The target is an LprI family lysozyme inhibitor from Xanthomonas, possibly a single domain of it: MPALSVLLQGRFEGMPGEGAYNGDYVACQKQARGAIEHAACVSQEETVQDRRLNKAYKQLLTSLKADGRAKLVDAQRAWLLSRTKDGNLEAVIYGDSQPENIESAEAAMLRLSARADQLEKYLALIN

The starting design is a 63-residue minibinder: MGNVPREDFMTLAKLVVALRAKENGEPNEQVEETKRAAREVIATSTDPEFVKMIKETLRELEA

Backbone model:
Amino acid sequence: MPALSVLLQGRFEGMPGEGAYNGDYVACQKQARGAIEHAACVSQEETVQDRRLNKAYKQLLTSLKADGRAKLVDAQRAWLLSRTKDGNLEAVIYGDSQPENIESAEAAMLRLSARADQLEKYLALIN
Amino acid sequence: MGNVPREDFMTLAKLVVALRAKENGEPNEQVEETKRAAREVIATSTDPEFVKMIKETLRELEA
Repeated sequence: MPALSVLLQGRFEGMPGEGAYNGDYVACQKQARGAIEHAACVSQEETVQDRRLNKAYKQLLTSLKADGRAKLVDAQRAWLLSRTKDGNLEAVIYGDSQPENIESAEAAMLRLSARADQLEKYLALIN
Repeated sequence: MGNVPREDFMTLAKLVVALRAKENGEPNEQVEETKRAAREVIATSTDPEFVKMIKETLRELEA
């Protein structure tokens, strides 16, 4: 798992909204011993990123006028569908070994993080 | 422990998160759903060593 932590840090260097790599997740993974504890770090971070996403979405809903609000709802619905379909595809692509279960869970968490980054950027642009 | 379904593996991971939250005196908003999922794994899993791990972790969480 050390290679995963290093790769993820490098992947996100210089990108806005580095939520998943702001310290707590990295520290959790450094302390983790064995597959279950690595998976626990991913699961905890997924909860954090889901909360970020929902907060930004709600703030955007409040800030936009009816026309913009309708476009936001439509875009989010499409994103949720894409998330579901990516999950179904990844269930076929990843095997069910412990490292692959962890890698798949992290991919799902990173999709939440990236969407939260997007929505927070939109919110910043309209404030 | 052999190859368990991903969903069952991740249920144990969530139990560990909930147990850590309890040990730190922190709330976990997902704890009741995680307990329900763990009971479902106990009822349906064909891996007795994995079921034992789920049971032990769940008992610590509920203690």

The site comprises a helical stretch of the target, from Ala35 to Thr47, and a loop and helix running from Asp96 to Ala105. The binder's first helix lies across both, presenting Arg6, Phe9, Met10, Leu12, Ala13, Val16 and Val17, while its N-terminal loop reaches target Asp96 and Gln98. All structures are computed, and computation rather than measurement decides whether a mutation strengthens, weakens or preserves binding. Each variant mutates the best binder so far, the incumbent, and is compared with it.

The first variant puts glutamate in place of Arg20, a first-helix residue that grazes target Cys28, Glu37 and Ala40. Predicted binding is far weaker, and the starting design stays. The model cannot place this variant reliably, so its contacts are unknown. A plausible cause is repulsion between the new carboxylate and target Glu37.

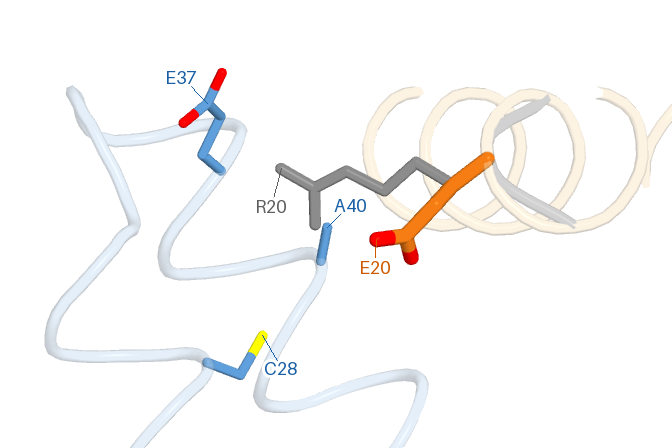
Glutamate (orange) in place of Arg20 (gray), laid onto the earlier pose, with target Cys28, Glu37 and Ala40 (blue). In every panel, a dashed line is a polar contact in that particular model; some don't hold up in repeat predictions, and the text doesn't count them.

Tryptophan in place of Glu29 alters a binder loop position in marginal contact with target Arg51. The variant is less likely to bind, by the model, and is dropped. The indole makes no closer contact, and binder Asn3 stops resting against target Asp96. The mutation may give up a long-range attraction to the arginine with no packing in return.

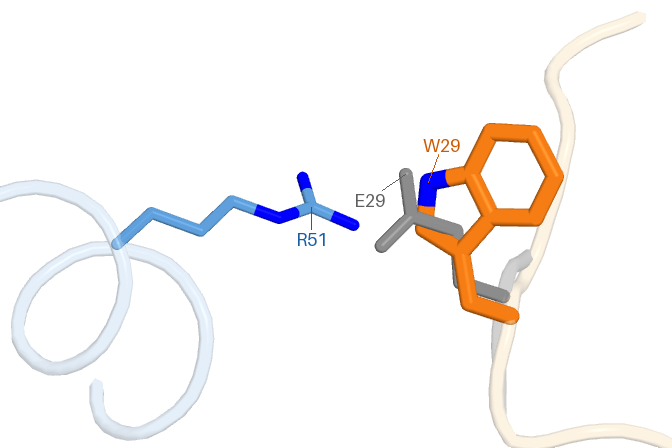
Tryptophan in place of Glu29, with target Arg51.

Next comes valine in place of Phe9, whose ring sits among target Ala35, Ile36, Ala39, Gln98, Asn101 and Ile102. The result is a predicted loss, so phenylalanine stays. Valine only skims target Ile36, Ala39, Gln98 and Asn101, and is probably too short to fill the space between the two target segments. Elsewhere, binder Met1 and Ala13 gain contact with target Ile36 and Ala40, respectively, while binder Asn3 loses its packing against target Asp96.

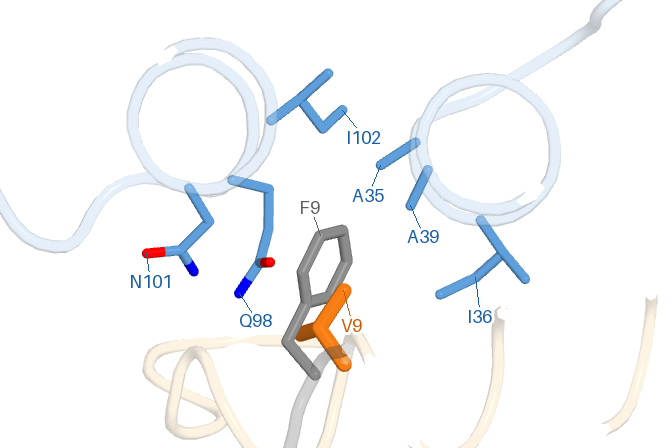
Valine in place of Phe9, with target Ala35, Ile36, Ala39, Gln98, Asn101 and Ile102.

Tyrosine in place of Arg6 changes a first-helix residue that lies against target Asn101 and Ser104 and hydrogen-bonds to the serine. This mutation is predicted to improve binding, and the variant becomes the incumbent. Tyrosine gives up the hydrogen bond but keeps both neighbours and adds target Ala105. Binder Met1 also reaches target Ile36, while binder Met10 leaves target Ala39. A rigid ring may cover these small residues better than a flexible, charged chain does.

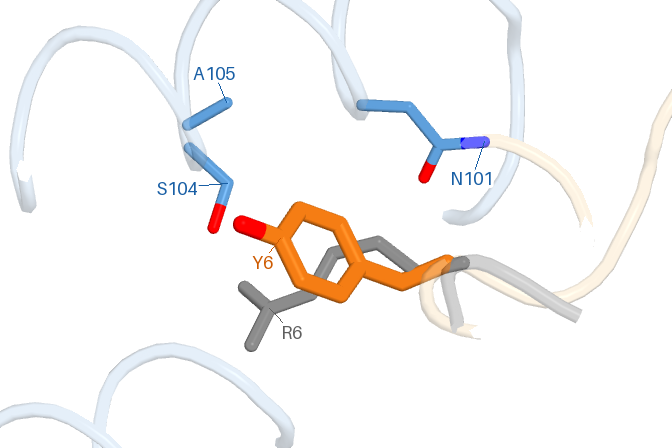
Tyrosine in place of Arg6, with target Asn101, Ser104 and Ala105.

At the binder's N-terminus, phenylalanine goes in place of Met1, which now contacts target Ile36 and Gln98 and hydrogen-bonds to the latter through its backbone. Predicted binding is stronger, and the mutation is carried forward. Phenylalanine retains these interactions, and binder Val16 gains contact with target Ile36. The ring probably offers the same patch a broader, less flexible nonpolar surface.

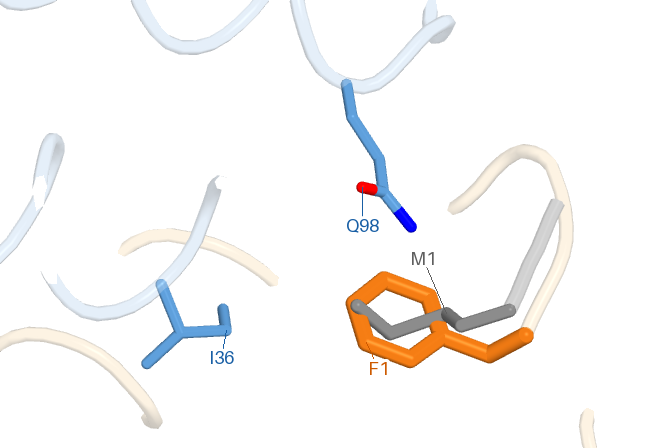
Phenylalanine in place of Met1, with target Ile36 and Gln98.

Tryptophan in place of Tyr6 enlarges the ring that covers target Asn101, Ser104 and Ala105. Predicted binding is about the same, and tyrosine is retained. The indole contacts target Asn101 and Ile102. Binder Val4 gains a backbone hydrogen bond to target Gln98 and binder Ala13 meets target Ala40, but binder Phe1 and Asn3 lose their packing. These gains and losses may roughly cancel.

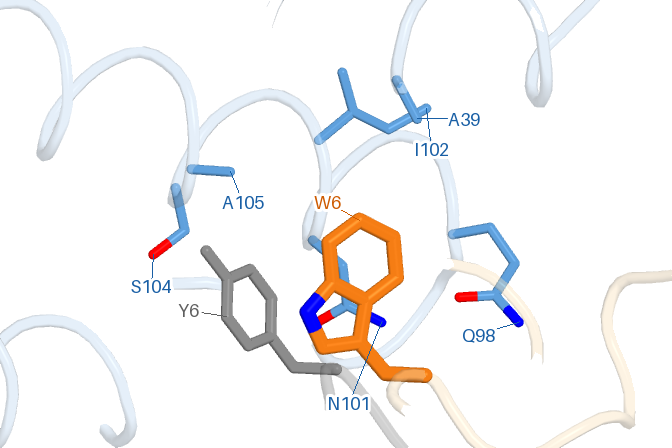
Tryptophan in place of Tyr6, with target residues including Asn101, Ile102, Ser104 and Ala105.

Arginine in place of Asn24 adds a charge at a first-helix position with no persistent target contact. By the model, the variant is about as likely to bind as the incumbent, which stays. Arginine finds no steady partner either, presumably because it lies too far from the site.

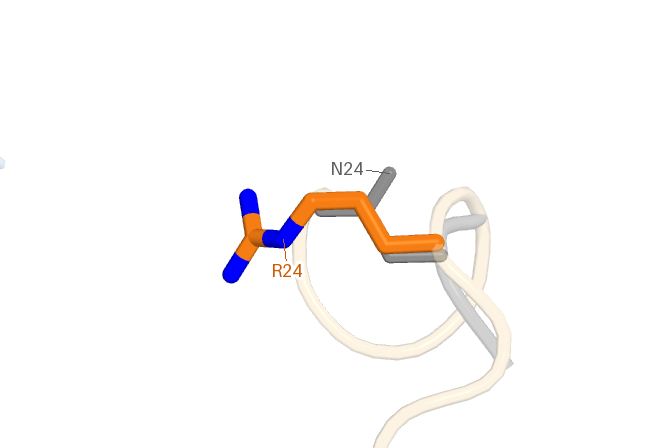
Arginine in place of Asn24, with no target residue near enough to draw.

In the binder's second helix, glutamate goes in place of Gln30, which in the incumbent only brushes target Thr47. Predicted binding is essentially unchanged, and the mutation is not kept. Glutamate makes the same light contact, suggesting that this peripheral position accepts either an amide or a carboxylate.

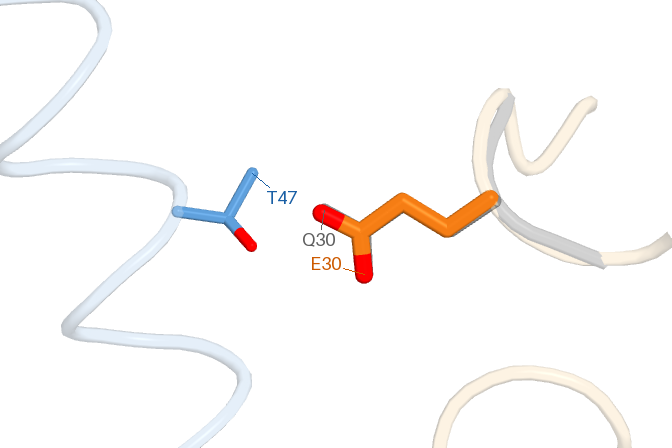
Glutamate in place of Gln30, with target Thr47.

Asparagine in place of Tyr6 puts a small polar group where the ring meets target Asn101, Ser104 and Ala105. A large predicted loss follows, and the incumbent stands. The binder shifts, with asparagine hydrogen-bonding to the target backbone at Pro99 and Asn101 and leaning on the proline. Binder Phe9 picks up target Pro99 and Glu100, and binder Met10 regains target Ala39, but binder Phe1 loses both its packing and its hydrogen bond. The new polar contacts apparently cannot replace a bulky side chain and the original pose.

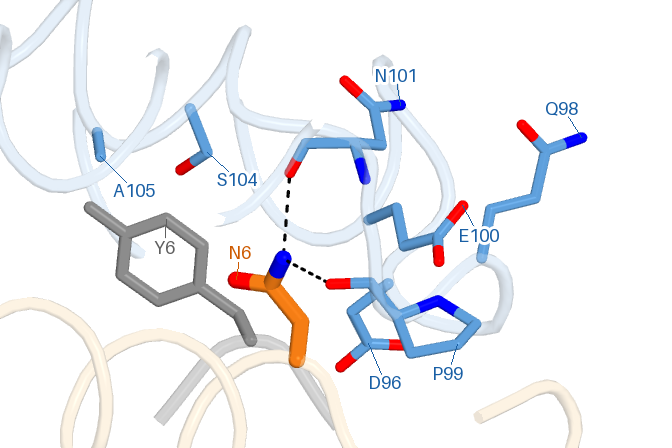
Asparagine in place of Tyr6, with target residues including Pro99, Asn101, Ser104 and Ala105.

Another variant has isoleucine in place of Arg20, which in the incumbent forms a salt bridge with target Glu37. The mutation is predicted to impair binding and is set aside. The binder moves, and isoleucine lies against target Leu8, outside the original site. Together with the glutamate result, this suggests that a positive charge near target Glu37 helps to position the binder.

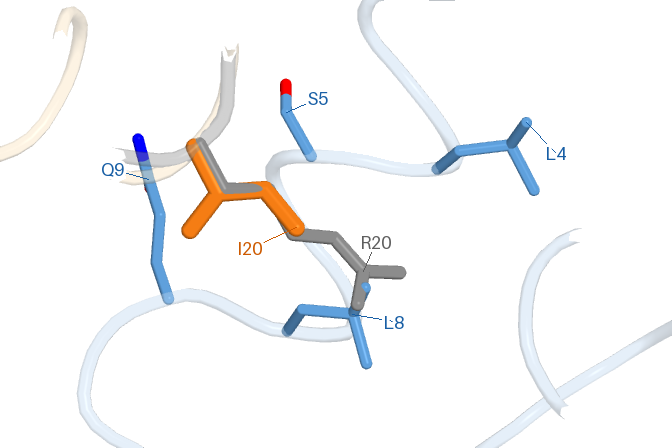
Isoleucine in place of Arg20, with the old binder laid onto the new pose beside target Leu4, Ser5, Leu8 and Gln9.

Phenylalanine in place of Tyr6 removes the hydroxyl from the ring lying over target Asn101, Ser104 and Ala105. The variant is far less likely to bind, by the model, so tyrosine remains. The ring trades target Ser104 for Ile102. Binder Phe1 and Asn3 lose their packing, while binder Met10 and Ala13 gain target Ala39 and Ala40, respectively. Tryptophan also lacks the hydroxyl and rearranges the interface similarly without penalty, so the contacts do not explain this loss.

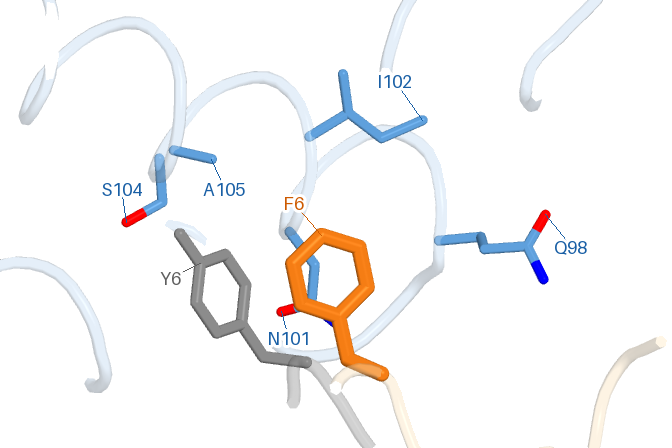
Phenylalanine in place of Tyr6, with target Gln98, Asn101, Ile102, Ser104 and Ala105.

Leucine in place of Met10 changes a first-helix side chain that rests on target Ala105. Predicted binding is much weaker, and methionine stays. No dependable pose emerges, so any explanation is tentative. Branched leucine may not fit a space that slender, flexible methionine can occupy.

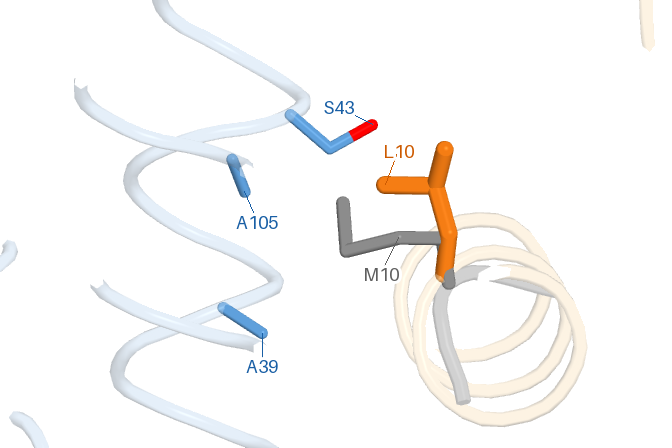
Leucine in place of Met10, laid onto the earlier pose, with target Ala39, Ser43 and Ala105.

In the N-terminal loop, lysine goes in place of Asn3, which sits against target Asp96. There is no clear predicted gain or loss, and asparagine is kept. Lysine makes the same contact without forming a salt bridge, perhaps because water screens the opposite charges.

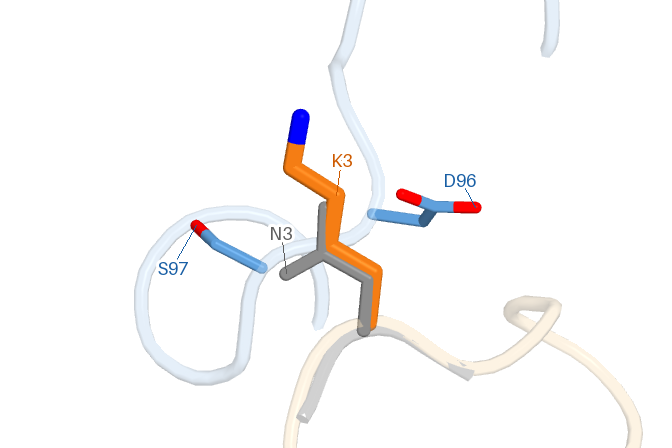
Lysine in place of Asn3, with target Asp96 and Ser97.

Threonine in place of Ile54 introduces a smaller, more polar residue in the third helix, at a position with no lasting target contact. The outcome is a predicted gain, and this variant becomes the incumbent. Threonine has no steady target partner either, and binder Val16 loses its contact with target Ile36. The contacts do not account for the gain, though an indirect effect on how the binder's helices sit together is possible.

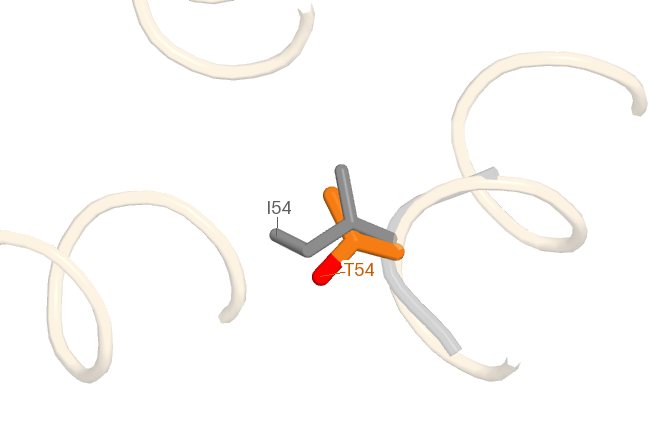
Threonine in place of Ile54, with no target residue near enough to draw.

Isoleucine in place of Val4 enlarges a loop residue whose backbone hydrogen-bonds to the backbone of target Asp96 and to target Asn101. Predicted binding holds level, and valine stays. Both bonds persist, as is reasonable for interactions made by main-chain atoms that the two residues share.

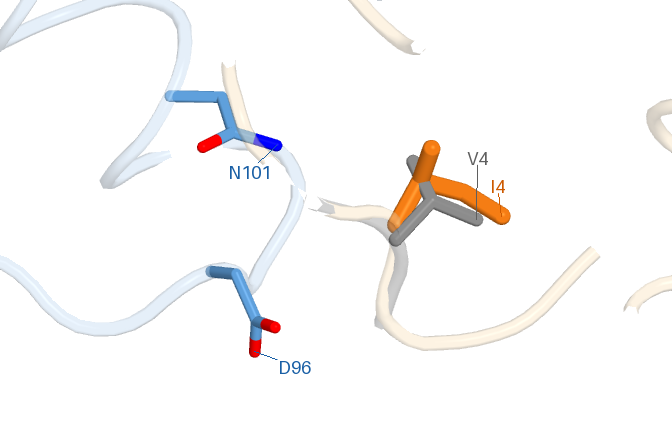
Isoleucine in place of Val4, with target Asp96 and Asn101.

Alanine in place of Phe1 shortens the residue that lies against target Ile36 and Gln98 and makes a backbone hydrogen bond to the glutamine. Predicted binding is weaker, so phenylalanine is retained. Alanine keeps only a faint contact with target Gln98, and the hydrogen bond disappears. A large side chain, whether methionine or phenylalanine, probably holds the terminus where that bond can form.

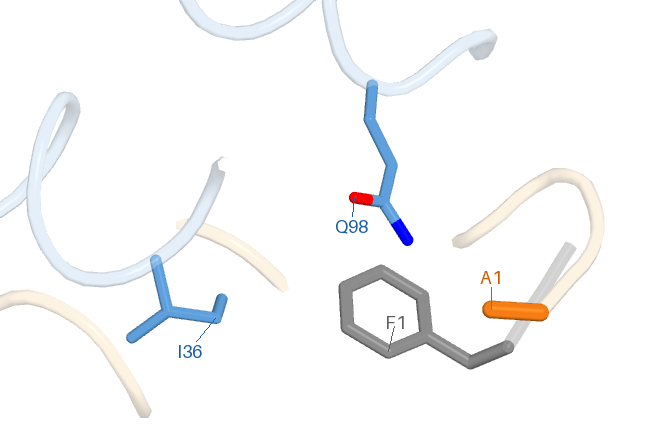
Alanine in place of Phe1, with target Ile36 and Gln98.

The best design carries phenylalanine in place of Met1, tyrosine in place of Arg6 and threonine in place of Ile54. It is far more likely to bind than the starting design, by the model, and its interface is predicted with confidence. Its sequence is: FGNVPYEDFMTLAKLVVALRAKENGEPNEQVEETKRAAREVIATSTDPEFVKMTKETLRELEA

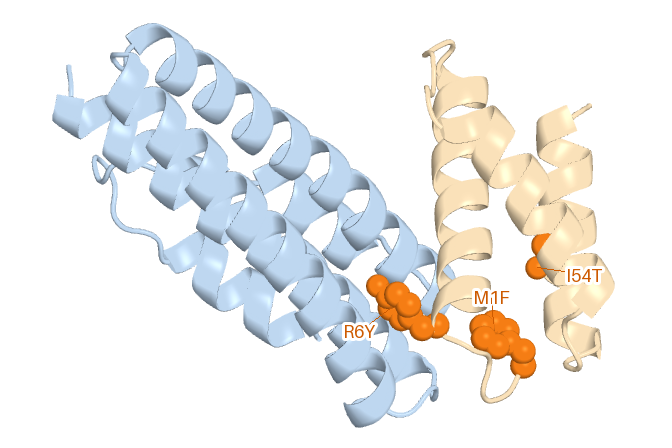
The final complex, with the target pale blue, the binder pale orange and the side chains that differ from the start as orange spheres.

Against this target, the predictions favor aromatic side chains at binder positions 1, 6 and 9. Phe9 spans both target segments, around Ile36 and Ile102, and Phe1 covers target Ile36 and Gln98. Position 6, beside target Asn101, takes tyrosine or tryptophan about equally well, although phenylalanine fares far worse. The predictions also favor unbranched methionine at binder position 10, against target Ala105, and positively charged arginine at position 20, near target Glu37, although that salt bridge is not among the final design's steady contacts. Binder Val4 supplies backbone hydrogen bonds, and binder Leu12, Ala13, Val16 and Val17, which remain untested, extend the nonpolar face. Away from the interface, threonine is preferred to isoleucine at position 54 for unclear reasons, while positions 3, 4, 24 and 30 tolerate the mutations tried. By the model, the binder should avoid small side chains at positions 1, 6 and 9, leucine at 10, glutamate or isoleucine at 20, and tryptophan at 29.